Scientist: What surface does this minibinder cover on its target, a nucleotidyltransferase domain-containing protein from a Gammaproteobacteria bacterium?

The target sequence is: MLGDAAMTKAMLDTMEERTANRETVDAATVRIMDAFVERLGKADLPEVQRVLLYGSRARGNWHEESDVDIAVVFRGEAPRAFPFGLLRRLSRIAHEAMWATGCAIYPSAKPVFEAQIKEPSTAGNAAFFESLATEGIEWTPRNG

The starting binder is: MRRRRRRRRRRRRRIEELIEAIRRLASEKFGEEPQEVIEELAEAPNPRAASKELEFVLAYIQA

This is the structural model for those sequences.
């Protein structure tokens, strides 16, 4: 049991586990998330580190009117001022993805920064960032 | 006056309060006037969704 091999396998298992957890997500949410990530990849945005599904659709305790809660994790530190422009761009991409799939489920997309996840106390809501870490299902496209 | 109309007016009033709070704090803390973006959030498909997005923004700015 070599440290390097064990760490590499654990990292790969974590990625495979998060992908497998997609299979427990309802079909409408899967369609919206797939469309969102595709459109996100074509947008002129700062570097995206990860895309996470969270909330009731990720937990599996959703109901028909539950939102699709999406966090887009950008590399680096959060800007001092709130990134209104980035929020606007993500909201528009999410809305377009919803329309493209024909699903009448509200998609809530929020910009998050890598540094906020590392240091939740610098954000206004540490509980929110904890929920991303514990519930988040990764929807980053695989190269392939 | 019907309860449905009264609840809808309270939700609309809450949204307007959130908009004003965000606008004021963005101006005071950052010197920004994000009116157009805030109005787009307030026009989300229902008042619950609008409140959700605006409350997220307000919590961030207050921190």

Colleague: It covers a hydrophobic patch formed by the target's Phe82, Phe84 and Leu87, with Tyr106 and Phe128 nearby. Around it lie basic Arg88, Arg92 and Lys110 and acidic Asp67 and Asp69. The binder has three helices and ends at residue 63, so every higher number here belongs to the target. All structures and changes in binding come from computer prediction, with no laboratory measurement.

Scientist: With the starting design as the baseline, what does Arg23Lys + Phe30Leu + Glu40Asp do?

Colleague: It gives a large predicted loss. In the baseline, first-helix Arg23 has no lasting contact, loop residue Phe30 rests on the target's Arg80 and Ala81, and second-helix Glu40 forms salt bridges with Arg88 and Arg92. The mutant has no reliable placement, so shortened reach at 30 or 40 is only a possible explanation.

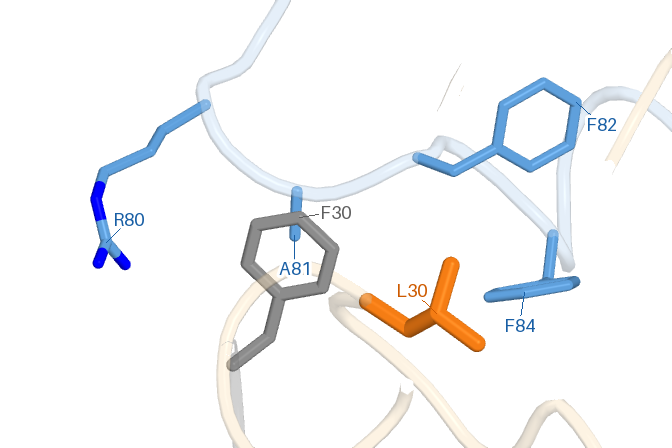
Phe30Leu, overlaid on the baseline pose near Arg80, Ala81, Phe82 and Phe84, with the old side chain gray, the new one orange and target residues blue. Here and below, any dashes link polar atoms that lie close in one sampled model; a bond that most other predictions lack is treated as absent in the text.

Scientist: How about Glu36Ala + Glu40Asp + Glu53Met?

Colleague: That is a predicted loss. Second-helix Glu36 normally pairs with the target's Arg88, while third-helix Glu53 hydrogen-bonds to Tyr106 and Ser108 and pairs with Lys110. Again the pose is uncertain. Both mutants share Glu40Asp, which makes it a suspect without isolating it.

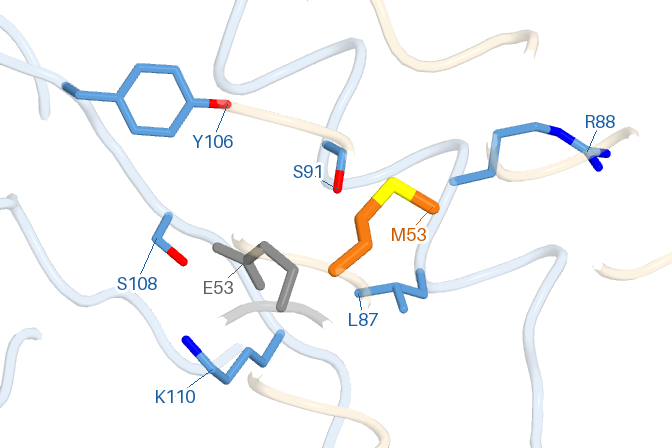
Glu53Met with the target's Leu87, Tyr106, Ser108 and Lys110.

Scientist: And Glu40Arg alone?

Colleague: The prediction is essentially unchanged. Arginine gives up Glu40's salt bridges and puts positive charge near the target's Arg92, and Glu36 loses its bridge too. These charge pairs appear dispensable, so their loss alone would not explain the Glu40Asp mutants.

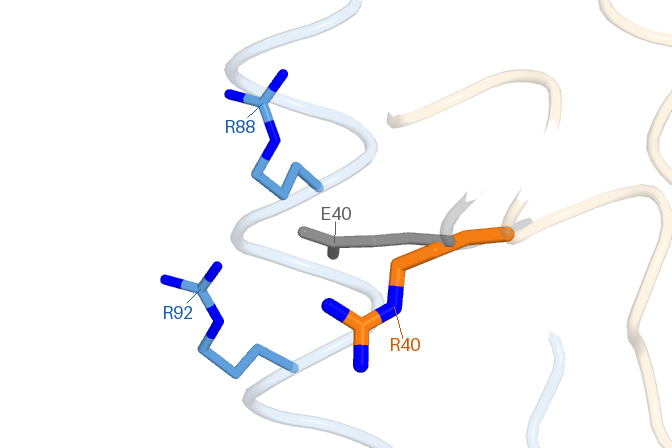
Glu40Arg with the target's Arg88 and Arg92.

Scientist: What happens with Pro34Ala?

Colleague: A predicted gain makes it the new baseline. Alanine lies against the target's Phe84 as proline did, but the surroundings shift: the binder's Ile38 now meets that ring, Ile22 and Ala26 draw away, and Tyr60 reaches Ala78. Alanine suits helices and may let the second helix settle better on Phe84.

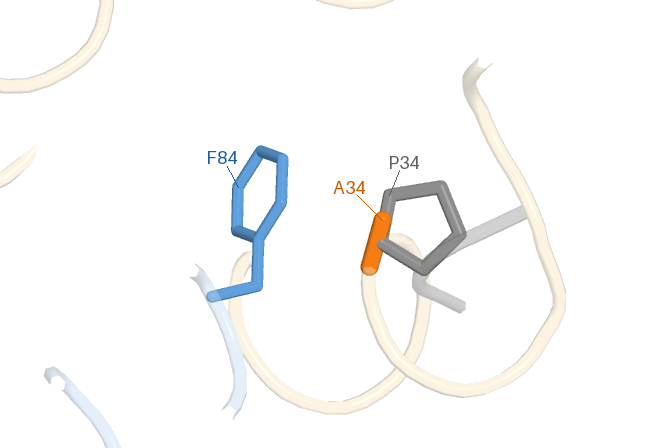
Pro34Ala with the target's Phe84.

Scientist: What about Glu36Arg + Ile38Phe + Pro45Leu?

Colleague: The model predicts a loss. Arg36 cannot pair with the target's Arg88. Phe38, in the second helix, touches Leu87 as well as Phe84, and Leu45, in the following loop, adds His95 to proline's contact with Tyr106. Yet the binder's Leu41 leaves Leu87 and Ala44 leaves Tyr106, so the bulkier groups may displace existing packing.

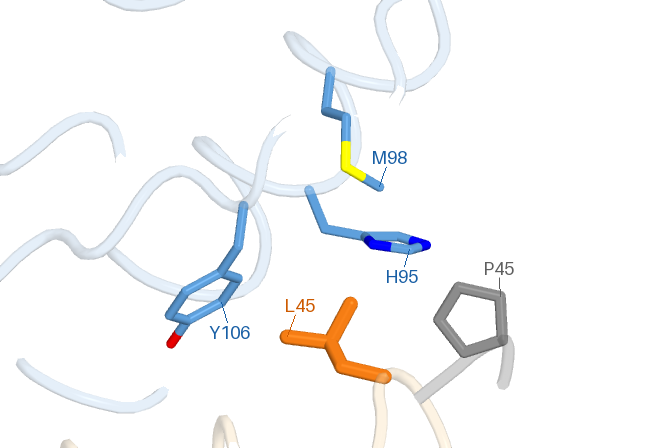
Pro45Leu near the target's His95, Met98 and Tyr106, with the old binder overlaid on the new pose.

Scientist: And Ala34Glu + Glu53Pro + Ala59Tyr?

Colleague: Here the predicted loss is large. Glu34 brings charge against the target's hydrophobic Phe84. Pro53 touches Leu87 but abandons glutamate's polar contacts, and proline, lacking a backbone NH, may distort the third helix. Further along it, Tyr59 meets Asn125 just as alanine did. The effects cannot be separated.

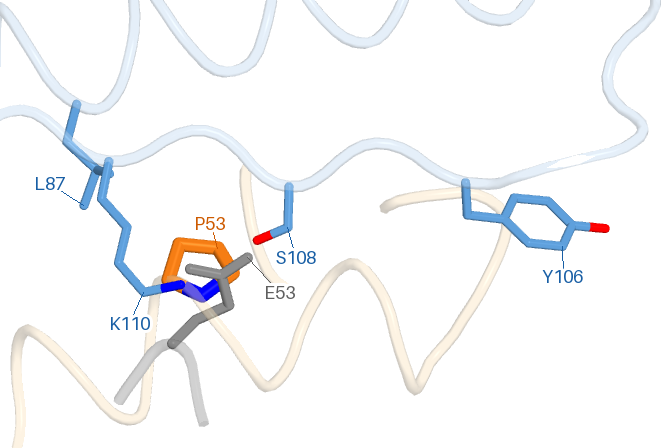
Glu53Pro with the target's Leu87, Tyr106, Ser108 and Lys110.

Scientist: How does Glu53Ser + Phe56Met + Ala63Asn fare?

Colleague: It comes out as a predicted loss. Short Ser53 only grazes the target's Ser108 and Lys110. Third-helix Met56 keeps Phe82 and Lys110 but misses Val112 and Phe128, suggesting that a broad ring fills this site better. At the binder's tip, Asn63 trades Ala123 for Gly124.

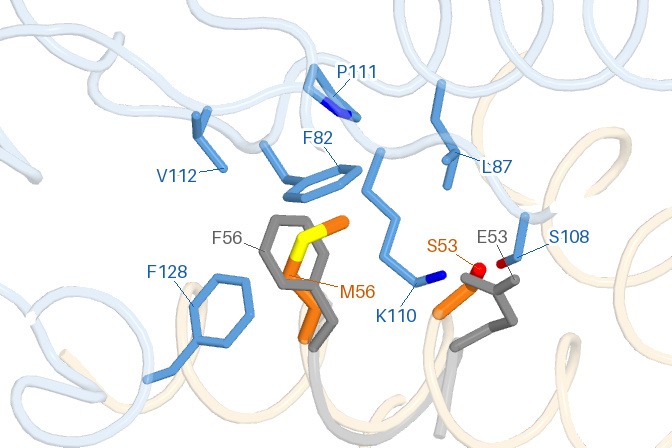
Phe56Met and Glu53Ser with the target's Phe82, Ser108, Lys110, Val112 and Phe128.

Scientist: What comes of Ile22Met + Ala49Phe + Ala63Thr?

Colleague: A large predicted loss. First-helix Met22 loses isoleucine's faint touch on the target's Phe84, and Thr63 moves from Ala123 to Gly124. Third-helix Phe49 extends beyond Tyr106 to Pro107 and Ser108, while the binder's Leu41 and Ala44 lose their packing. The ring may wedge the partners apart, though the contacts do not establish that.

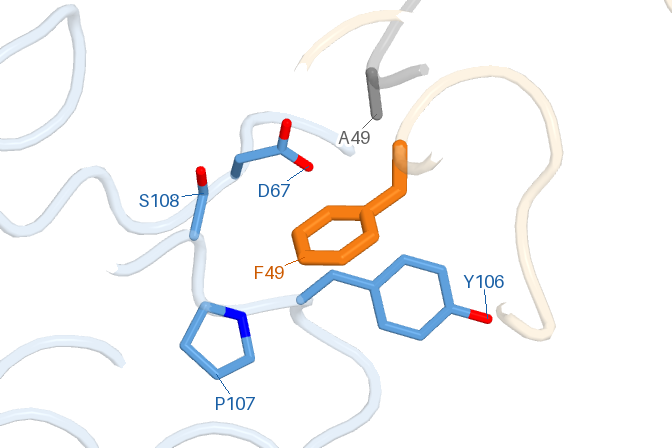
Ala49Phe with the target's Asp67, Tyr106, Pro107 and Ser108.

Scientist: And Glu36Leu + Lys52Thr + Ile61Ser?

Colleague: This mutant also shows a large predicted loss. Lys52, on the third helix, bridges to the target's Asp67 and Asp69, whereas short, neutral threonine holds no contact. That is a plausible cause, although Leu36 also gives up the Arg88 salt bridge. Near the helix's end, Ser61 brushes Phe82 much as isoleucine did.

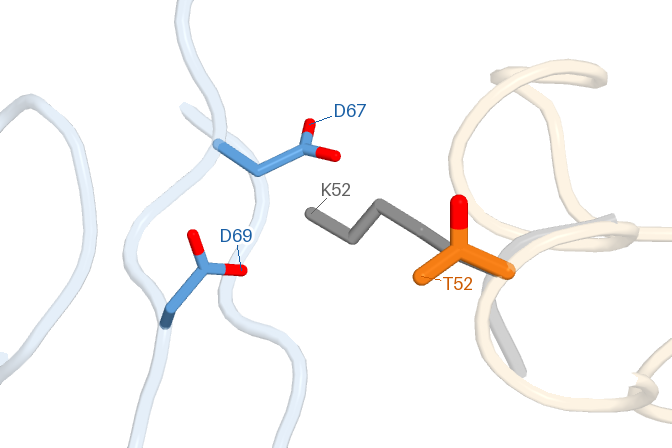
Lys52Thr with the target's Asp67 and Asp69.

Scientist: What does Glu36Ala + Glu53Met + Tyr60Gln give?

Colleague: The prediction stays about level, so the baseline stands. Ala36 scarcely reaches the target's Arg88, and Met53 replaces polar bonds with packing on Leu87, Ser108 and Lys110. Third-helix Gln60 keeps Phe82 but exchanges tyrosine's contacts with Ala78, Pro83 and the Pro79 backbone for Phe129 and a hydrogen bond to Gln116. These trades may offset each other.

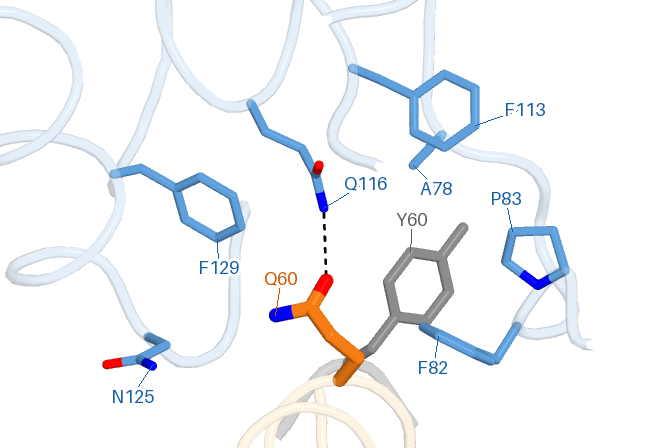
Tyr60Gln with the target's Ala78, Phe82, Pro83, Gln116 and Phe129.

Scientist: How about Ala34Arg + Glu36Asn + Glu53Ile?

Colleague: The predicted loss is large. Arg34 leaves the target's Phe84, as does the binder's Ile38, while Asn36 meets that ring instead of Arg88, suggesting a shifted second helix. Ile53 drops glutamate's polar contacts and hardly reaches Leu87, so being hydrophobic may not be enough there.

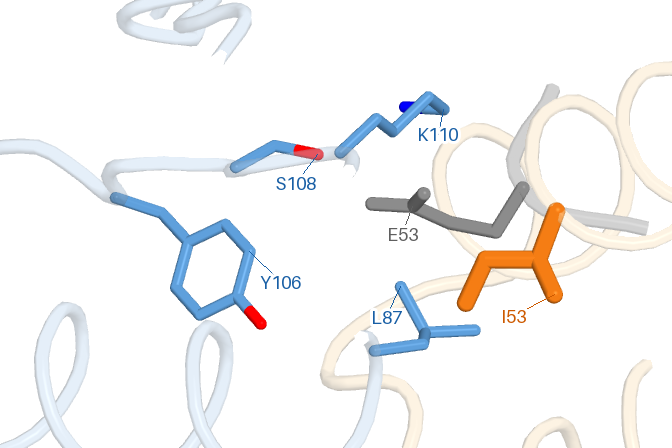
Glu53Ile with the target's Leu87, Tyr106, Ser108 and Lys110.

Scientist: And Ile22Trp + Ala34Phe + Glu36Tyr?

Colleague: They bring a large predicted loss. Big aromatics replace residues that sat by the target's Phe84 and Arg88. Crowding is plausible, and would fit the other mutants with long side chains at 34, but without a trustworthy pose the contacts cannot explain it.

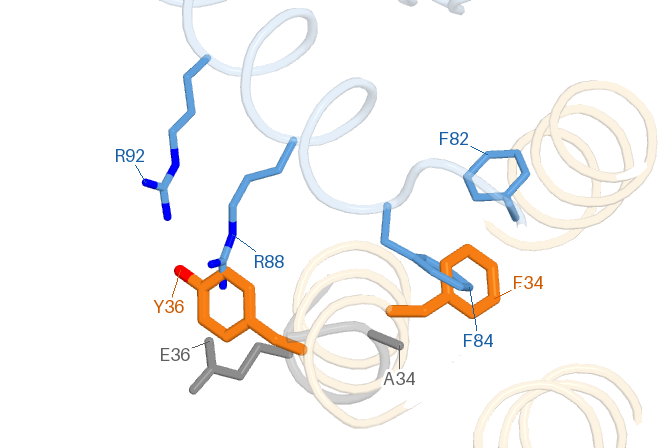
Ala34Phe and Glu36Tyr, overlaid on the baseline pose near the target's Phe82, Phe84, Arg88 and Arg92.

Scientist: What about Arg23Lys + Ile38Leu + Glu53Met?

Colleague: This is a predicted gain, and it becomes the baseline. Lys23 stays clear of the target, and Leu38 keeps isoleucine's contact with Phe84. Met53 gives up glutamate's polar bonds to lie along Leu87 and Lys110, whose long hydrocarbon stem may suit flexible methionine. Still, Glu53Met has also appeared in a loss and a tie, so the credit belongs to the combination.

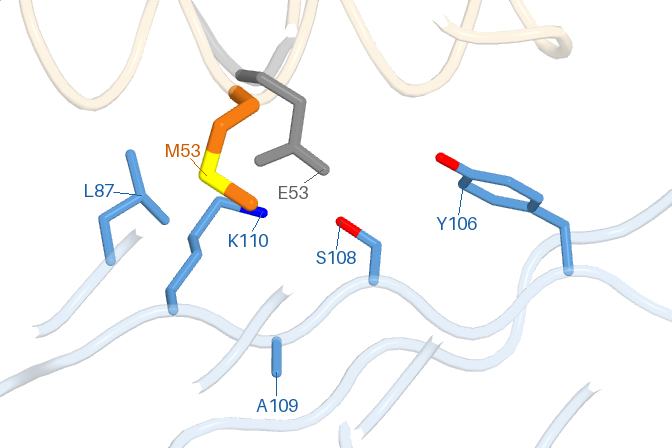
Glu53Met with the target's Leu87, Tyr106, Ser108, Ala109 and Lys110.

Scientist: What does Glu36Ala do by itself?

Colleague: It makes no real predicted difference and is not kept. The salt bridge to the target's Arg88 disappears, while the binder's Glu33 picks up Gly85. That bridge seems to contribute little, so the earlier losses involving position 36 probably need another explanation.

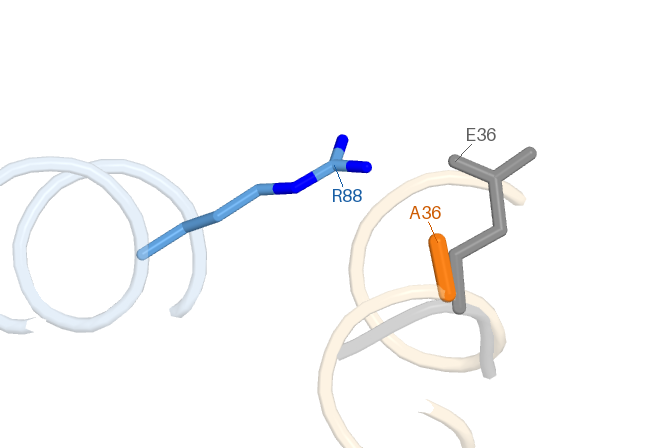
Glu36Ala with the target's Arg88.

Scientist: And Ala63Pro?

Colleague: Predicted binding holds steady, as does the baseline. Alanine only skims the target's Ala123 and Gly124, and proline skims Gly124. This terminal position seems too peripheral to matter much.

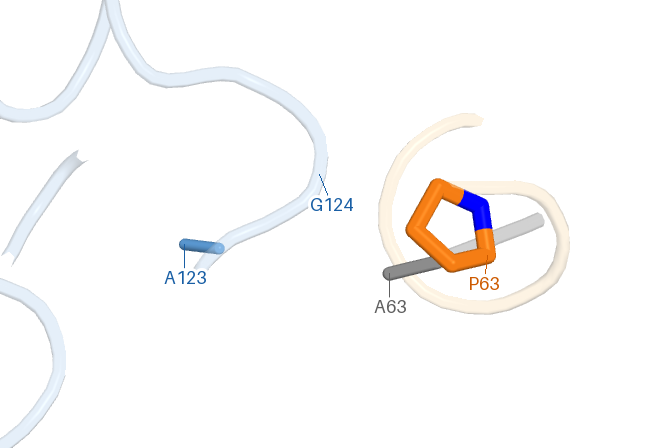
Ala63Pro with the target's Ala123 and Gly124.

Scientist: How does Ala26Leu + Gly31Thr + Val57Ile turn out?

Colleague: It yields a predicted gain and is kept. First-helix Leu26 reaches the target's Phe84, which alanine was missing. Third-helix Ile57 retains valine's contacts with Phe82 and Phe84 and adds Leu87. Loop residue Thr31, like glycine, has no lasting contact. Fuller coverage of the hydrophobic patch probably helps, though no change is isolated.

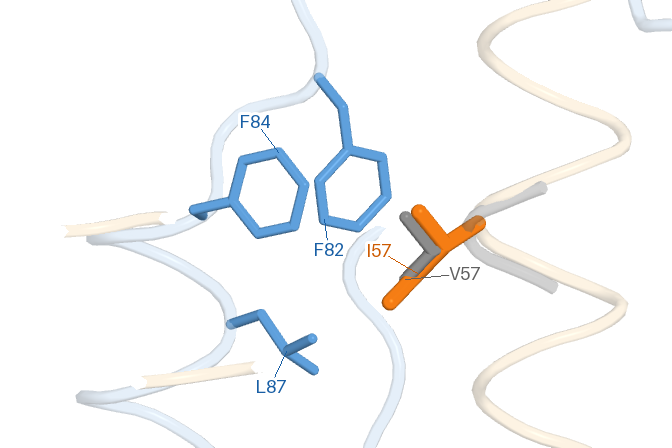
Val57Ile with the target's Phe82, Phe84 and Leu87.

Scientist: Which design is best overall?

Colleague: That one, with a confidently modelled interface and a large predicted gain over the start. It carries Arg23Lys + Ala26Leu + Gly31Thr + Pro34Ala + Ile38Leu + Glu53Met + Val57Ile.

Its sequence is: MRRRRRRRRRRRRRIEELIEAIKRLLSEKFTEEAQEVLEELAEAPNPRAASKMLEFILAYIQA

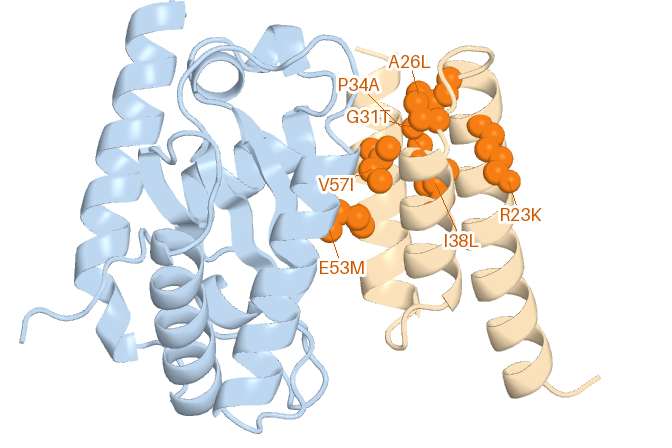
The final complex, with the target pale blue, the binder pale orange and side chains that differ from the start as orange spheres.

Scientist: So what does this target want from a binder?

Colleague: The predictions favor close hydrophobic packing around the target's Phe82, Phe84 and Leu87. That means small alanine at binder position 34, medium aliphatic side chains at 26, 37, 38 and 57, and flexible methionine at 53. They also favor keeping aromatic Phe56 against Phe82, Val112 and Phe128, positive Lys52 facing Asp67 and Asp69, and compact Pro45 and Ala49 on Tyr106. The acids at 36 and 40 and the residue at 63 appear to matter less.

The predictions disfavor bulk or charge at 34, a ring at 49, shortening at 52, proline at 53 and possibly aspartate at 40. Only alanine at 34 shows a predicted gain on its own, and these warnings all rest on combined changes.